# A helical minibinder against a DUF1330 domain-containing protein

The site on this DUF1330 domain-containing protein posed a problem of mixed chemistry. Its strands and loops placed acidic side chains beside a histidine and small nonpolar patches. A partner had to cover those patches while compensating any polar group it pulled out of water.

Target sequence: MSAYLIVDLDIHDMKSIEDYRSKALPLVAKAGGKLIAIDESPLELEGWIATNMLIIEFPDKDAIRQLFASPEYAPLAAQRQAAAASRIIAINGV

Starting binder, 90 residues: SEEEEEEAKEDVKFFKEFTISLFGKLKDFAEESDDVEALQDLGDKIMKAVKALAAFLMKKHKKNPRVRRRLAFHTDNRIKAVKRFLKANQ

This is the structural model for those sequences.
């Protein structure tokens, strides 16, 4: 059963986010992640203000947990957090 | 009205860009100077300026709760960004 990482970034340092993405992409791919949605101008239907959204599909939540816990990702997470106000969750698919 | 809604969108966009620009100036100052006290002072002034403009725009658009939610959203995120940056440069 697939899991989905929902990433909501309000970016205040675009150059740093671009650098982060180039370095994080190989780790996401190694964890089995596949980008399935990206939106720089999300449509607000009810109560959720967002400016940059991603959805990344993974094999399961354990793949996501291992990625976020890995030593290689830790400095990249710090870089992302310094460059964007970040709200991130993972949910199960059907 | 349509004119009022467009002005509100422009004011929110301006506010967002203003707050991002001020954060950029904080980063530029930190690159040019090792003076931690001056950096802290600049960060405090930036946070005050962001809050002051947000308050002004919230009053201008006081009958539009969507504008107030969006101004609060950007205010909160920039204040957090400044505080995180200042802590990292102590």
């Amino acid at each position: 059963m697939s899991a989905y990482l929902i990433v909501d970034l309000d970016i205040h340092d675009m150059k740093s986010i671009e650098d982060y993405r180039s370095k994080a992409l190989p780790l996401v791919a190694k964890a089995g992640g596949k980008l399935i949605a990206i939106d720089e101008s999300p449509l607000e239907l009810e109560g959720w203000i967002a400016t940059n959204m991603l959805i990344i599909e993974f094999p399961d939540k354990d793949a996501i947990r291992q990625l976020f816990a890995s030593p290689e990702y830790a400095p990249l997470a710090a870089q992302r957090q310094a460059a964007a106000a970040s709200r991130i969750i993972a949910i199960n698919g059907v | 009205s349509e004119e009022e809604e467009e002005e509100a969108k422009e004011d929110v966009k301006f506010f967002k860009e203003f707050t991002i620009s001020l954060f950029g100036k904080l980063k530029d100052f930190a690159e040019e100077s090792d003076d931690v006290e001056a950096l802290q002072d600049l960060g405090d002034k930036i946070m005050k300026a962001v809050k002051a403009l947000a308050a002004f725009l919230m009053k201008k658009h006081k009958k539009n709760p969507r504008v107030r939610r969006r101004l609060a959203f950007h205010t909160d995120n920039r204040i957090k960004a400044v505080k995180r940056f200042l802590k990292a440069n102590q």

The binder met the site with its first and third helices. At each step, a script made one or more replacements in the baseline, the best design up to that point. All structures and binding outcomes were predictions from modeled interfaces, and none was measured.

## Step 1: F73Y

For binding to the target, F73Y was predicted to be harmful. In the binder's third helix, Phe73 had rested against target Asp10 and Ile49. Tyrosine kept those contacts, reached target Ala50 and Arg87, and hydrogen-bonded to target Asp8 and Thr51. Elsewhere, binder Arg78 lost touch with target His12. The new bonds may not have repaid the cost of desolvating a hydroxyl, and the starting design remained the baseline.

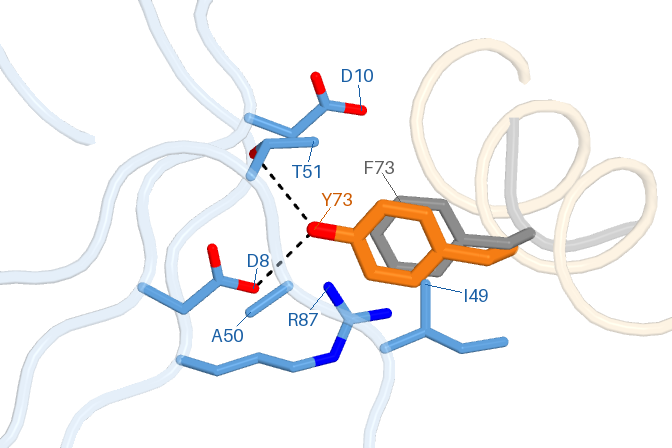
F73Y near target Asp8, Asp10, Ile49, Thr51 and Arg87, with the old side chain gray, the new one orange and target residues blue. Only one of the repeated predictions is pictured each time, with dashes for its possible hydrogen bonds; the description keeps to bonds found in a majority of the models.

## Step 2: F23Y

When F23Y was modeled, the complex was stabilized. In the binder's first helix, both phenylalanine and tyrosine lay against target His12, so the contacts did not explain the gain. A six-membered ring with a polar edge may have suited this histidine-bearing loop. Tyr23 entered the baseline.

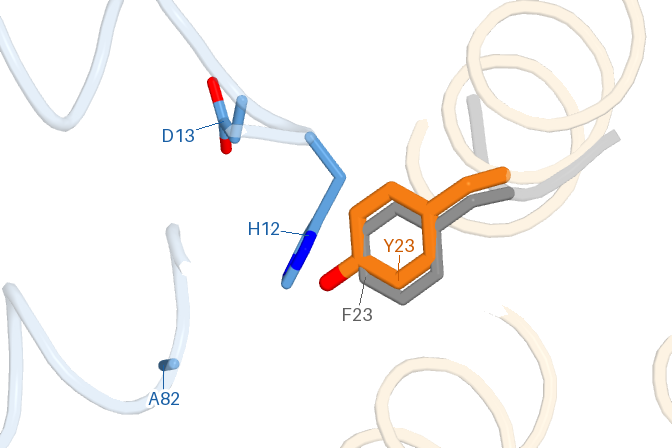
F23Y beside target His12, Asp13 and Ala82.

## Step 3: S33T

The S33T variant was predicted to bind on a par with the baseline. Neither serine nor threonine in this binder loop touched the target consistently, so the extra methyl group had no evident partner. Ser33 was retained.

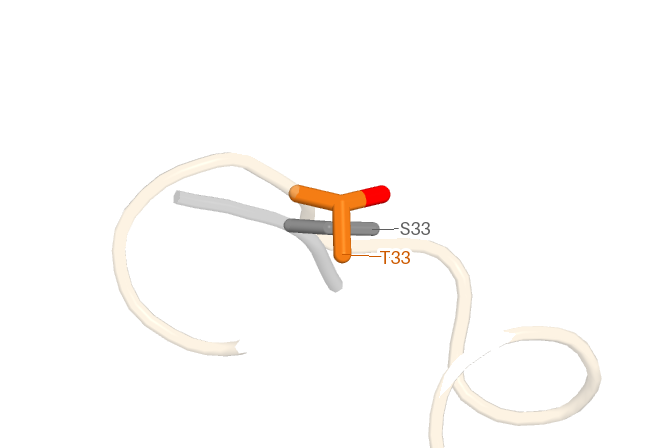
S33T, with no target residue near enough to be drawn.

## Step 4: I20Y

Following I20Y, the binder was expected to bind far more weakly. Ile20, in its first helix, had leaned on target His12. Tyrosine kept that contact and extended to target Met14. Other small contacts formed, while binder Arg84 lost its hydrogen bond to target Gln81. These changes did not account for so large a penalty, and the baseline was unchanged.

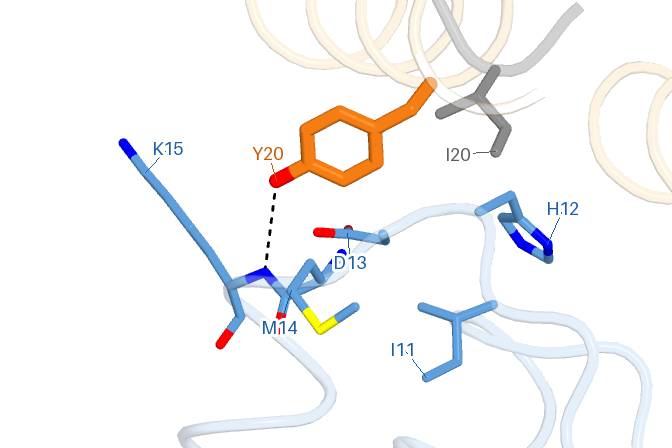
I20Y beside target Ile11, His12, Asp13 and Met14.

## Step 5: K63N/F73L

By prediction, K63N/F73L rendered the binder much less potent at binding. Binder loop position 63 made no lasting contact with either side chain. Leu73 still reached target Ile49 but no longer covered Asp10, which gained a hydrogen bond from binder His74. Losing the broad aromatic face was a plausible cause, although the paired replacements could not be separated. Neither was kept.

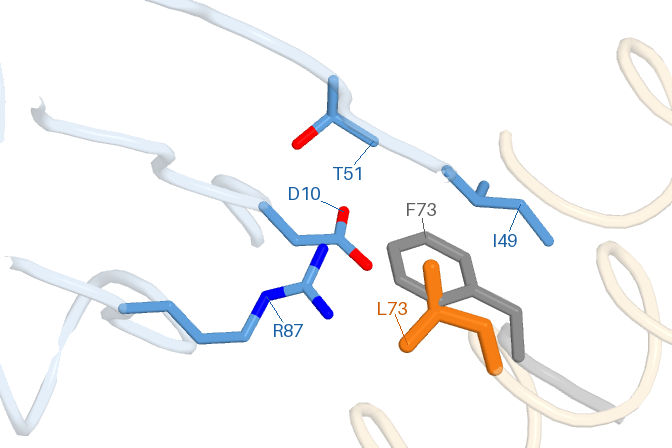
F73L near target Asp10, Ile49, Thr51 and Arg87.

## Step 6: N77K

For predicted binding, N77K was severely harmful. Asn77, in the binder's third helix, had hydrogen-bonded to target Asp10 and fitted against Ala85. With lysine, no reliable bound arrangement emerged. A positive charge might have seemed apt beside an aspartate, but the long side chain probably could not reproduce the compact amide's fit. Asn77 stayed.

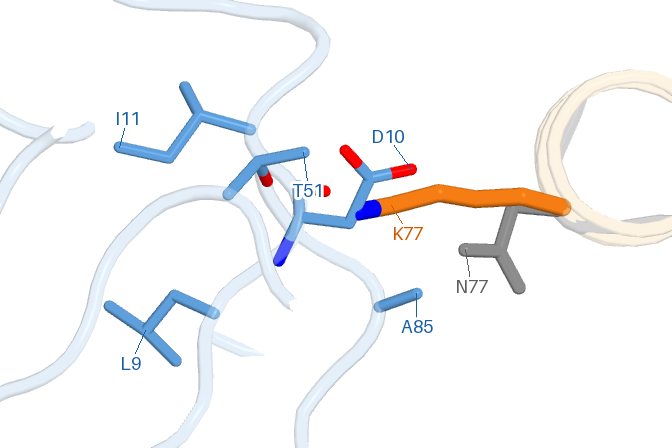
N77K, overlaid on the earlier design's pose, near target Asp10, Ile11, Thr51 and Ala85.

## Step 7: F56Y

When F56Y was modeled, the complex was essentially unaffected. This position in the binder's second helix stayed clear of the target with either ring, leaving the hydroxyl nothing to recognize. The baseline kept Phe56.

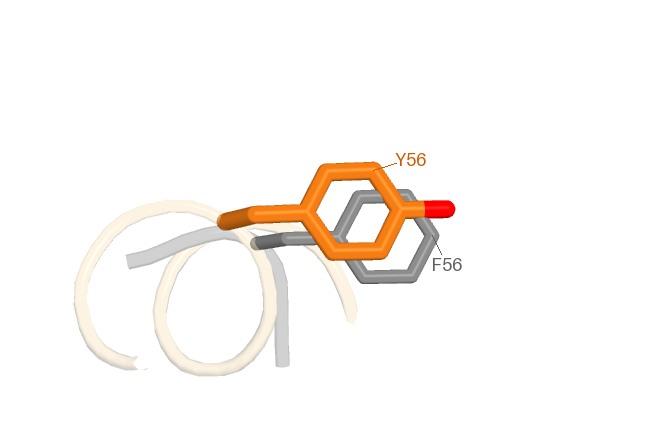
F56Y, with no target residue within drawing range.

## Step 8: I20W

The I20W variant was predicted to bind far more loosely than the baseline. Binder Ile20 had touched target His12, whereas tryptophan left the complex without a dependable placement. The rigid double ring may have been hard to accommodate in these surroundings, and it was discarded.

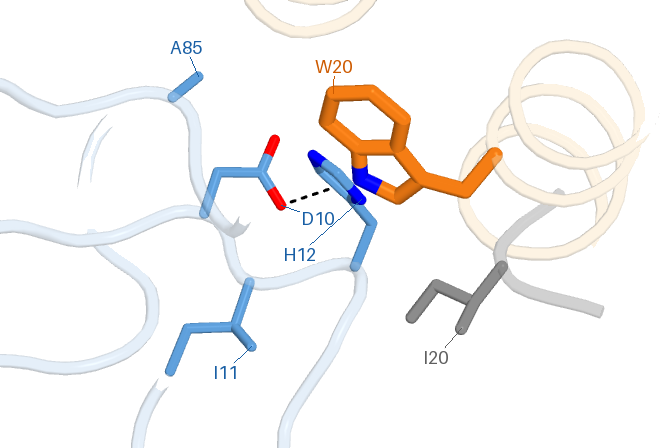
I20W near target Asp10, Ile11, His12 and Ala85.

## Step 9: K27S

Following K27S, the binder was expected to bind about as strongly as before. Serine gave up the salt bridge between Lys27, in the binder's first helix, and target Asp13. Meanwhile, binder Phe73 reached target Arg87 and binder His74 bonded to Asp10. Either these adjustments compensated or the bridge was worth little, as is common for ion pairs in contact with water. Lys27 remained.

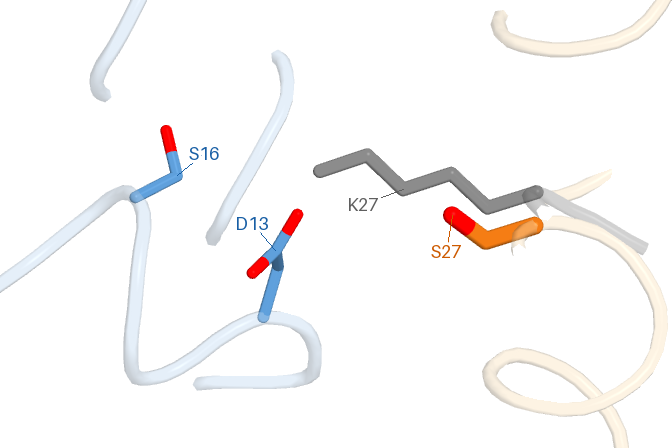
K27S near target Asp13 and Ser16.

## Step 10: Y23H

In the model, Y23H made the binder much less potent at binding. Histidine still met target His12, but binder Ala81 lost its contact there. Binder Arg78 also traded its salt bridge with target Asp10 for a hydrogen bond to His12. The smaller, more polar ring probably supported this region less well than phenylalanine or tyrosine. Tyr23 was kept.

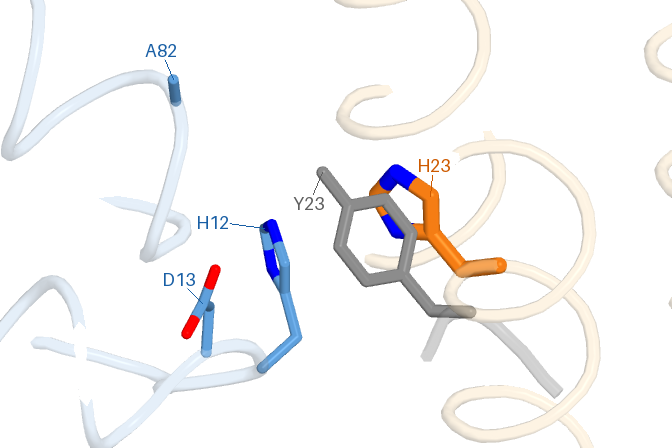
Y23H beside target His12, Asp13 and Ala82.

## Step 11: A81K

For binding to the target, A81K was computed to be very harmful. The methyl group of Ala81, in the binder's third helix, had sat against target His12. With lysine, the binder found no convincing position on the target, suggesting that this close approach left no room for a long, charged side chain. Ala81 stayed.

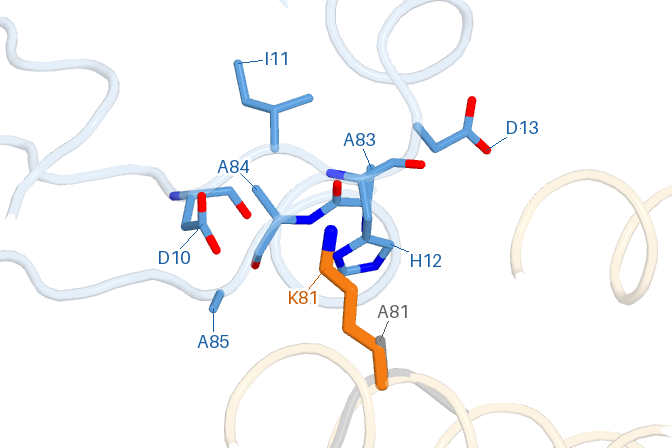
A81K, overlaid on the earlier design's pose, near target Asp10, His12, Asp13 and Ala85.

## Step 12: N77D

When N77D was modeled, the complex was greatly destabilized. The hydrogen bond from binder Asn77 to target Asp10 gave way to an uncertain binding arrangement. Aspartate preserved the shape but exchanged a donor for a negative charge facing another carboxylate. Together with N77K, this suggested a need for a short, neutral donor. The baseline was unchanged.

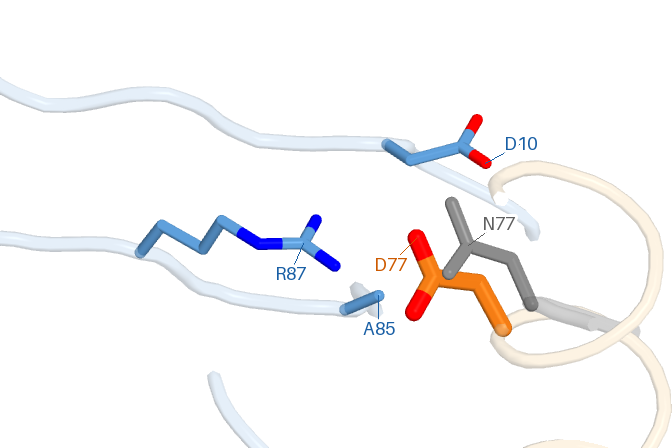
N77D near target Asp10, Ala85 and Arg87.

## Step 13: R69W

The R69W variant was predicted to be a far looser binder than the baseline. Arg69, in the binder's third helix, had formed a salt bridge with target Glu44 while lying along Ile49. Tryptophan yielded no trustworthy complex. It offered nonpolar surface but probably lacked the charge and flexibility to serve both neighbors. Arg69 was retained.

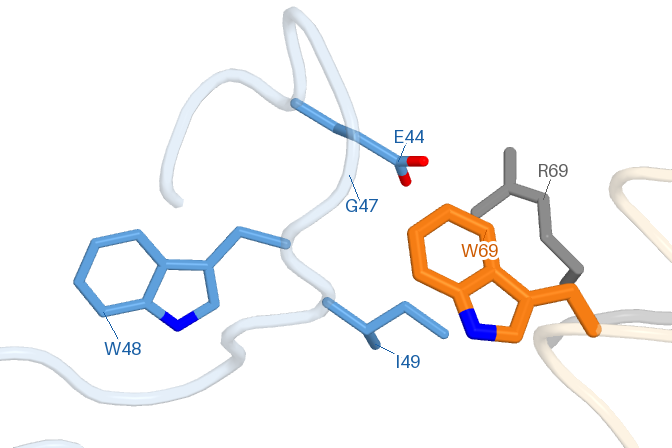
R69W near target Glu44, Gly47, Trp48 and Ile49.

## Step 14: R70K/R78F

Following R70K/R78F, the binder was expected to bind more strongly. Both replacements lay in its third helix. Lys70 preserved arginine's salt bridge with target Glu44 and its contact with Ile49. Phe78 surrendered the salt bridge to target Asp10 and only grazed His12.

The binder's first helix also engaged differently: Lys16 paired with target Asp10 and bonded to the backbone of Ile11, while Ile20 reached target Met14. This reorganization may have outweighed losses elsewhere, including the bridge from binder Arg66 to target Glu44. Neither replacement could be credited alone, and both entered the baseline.

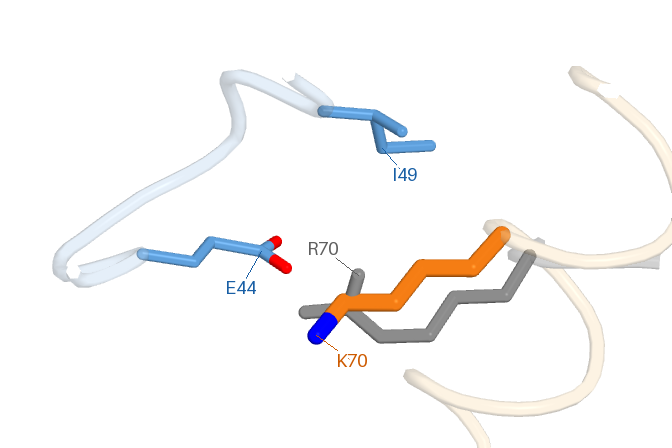
R70K beside target Glu44 and Ile49.

## Step 15: I20Y

On the new baseline, I20Y was predicted to make the binder more potent at binding. Isoleucine had touched target His12 and Met14, whereas tyrosine settled against Ile11 and Met14, a more nonpolar pair. Binder Lys16 left target Asp10 and Ile11 to bond with the backbone of Glu40 and Thr51, and binder Lys70 lost its bridge to Glu44.

The same replacement had fared very poorly in step 4. Only R70K/R78F distinguished the two backgrounds, so that pair apparently allowed the ring a better placement. Tyr20 was carried forward.

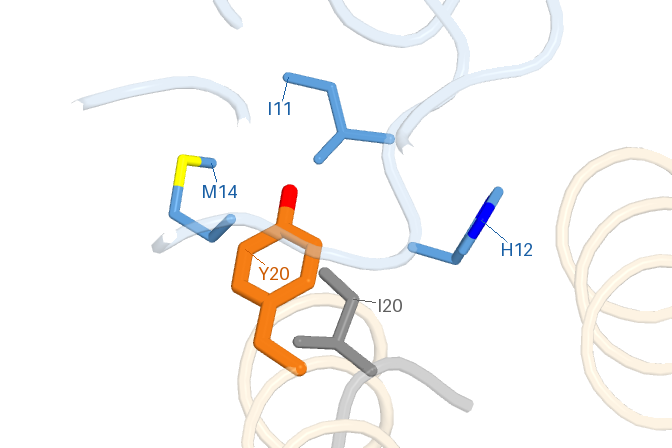
I20Y beside target Ile11, His12 and Met14.

## Step 16: H74A/A81G

For predicted binding, H74A/A81G was strongly harmful. In the binder's third helix, His74 had hydrogen-bonded to target Asp10 and Ala81 had touched His12. Their smaller successors scarcely reached those partners. Binder Phe73 also lost target Arg87, and binder Phe78 lost His12. The missing bond, poorer packing and glycine's tendency to loosen helices could all have contributed. Neither replacement was kept.

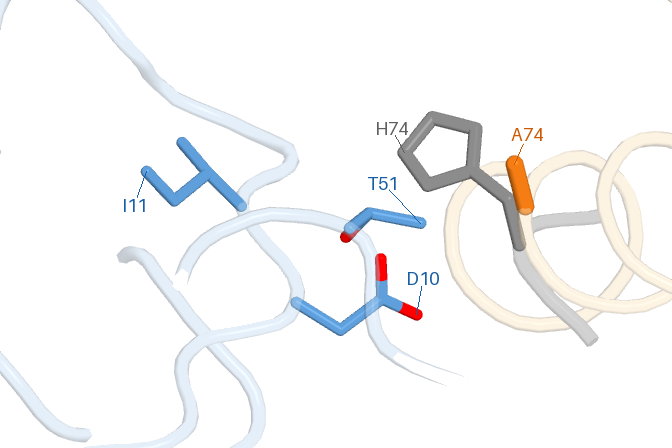
H74A near target Asp10, Ile11 and Thr51.

## The resulting design

The best design came from step 15 and carried I20Y/F23Y/R70K/R78F. Its interface was modeled with confidence, and its predicted binding was far stronger than that of the starting design.

Final sequence: SEEEEEEAKEDVKFFKEFTYSLYGKLKDFAEESDDVEALQDLGDKIMKAVKALAAFLMKKHKKNPRVRRKLAFHTDNFIKAVKRFLKANQ

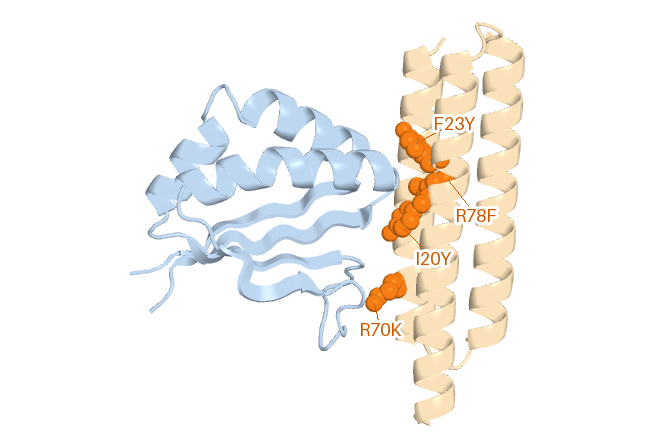
The whole final complex, with the target pale blue, the binder pale orange and side chains that differ from the start as orange spheres.

## What the predictions favored

Around target Asp10, the predictions favored a compact, neutral donor at binder position 77, with His74 bonding alongside and Phe73 spanning the surface toward target Ile49 and Arg87. Around target His12, they favored Tyr23 and the small Ala81. Tyr20 suited target Ile11 and Met14, but only in the presence of the Lys70/Phe78 pair.

Near target Glu44 and Ile49, the favored design used long, positive side chains. Binder Arg69 supplied the salt bridge, while Arg66, Lys70 and Lys16 bonded to the target's loop backbone. The bridge from binder Lys27 to target Asp13 appeared dispensable, and conservative replacements at binder positions 33 and 56 made little difference.

The predictions argued against either charge at binder position 77, lysine at 81, histidine at 23, tyrosine at 73, tryptophan at 20 or 69, and trimming 74 and 81 together, each in the background tested. Added contacts alone did not ensure better predicted binding, and the value of a side chain could depend on its neighbors.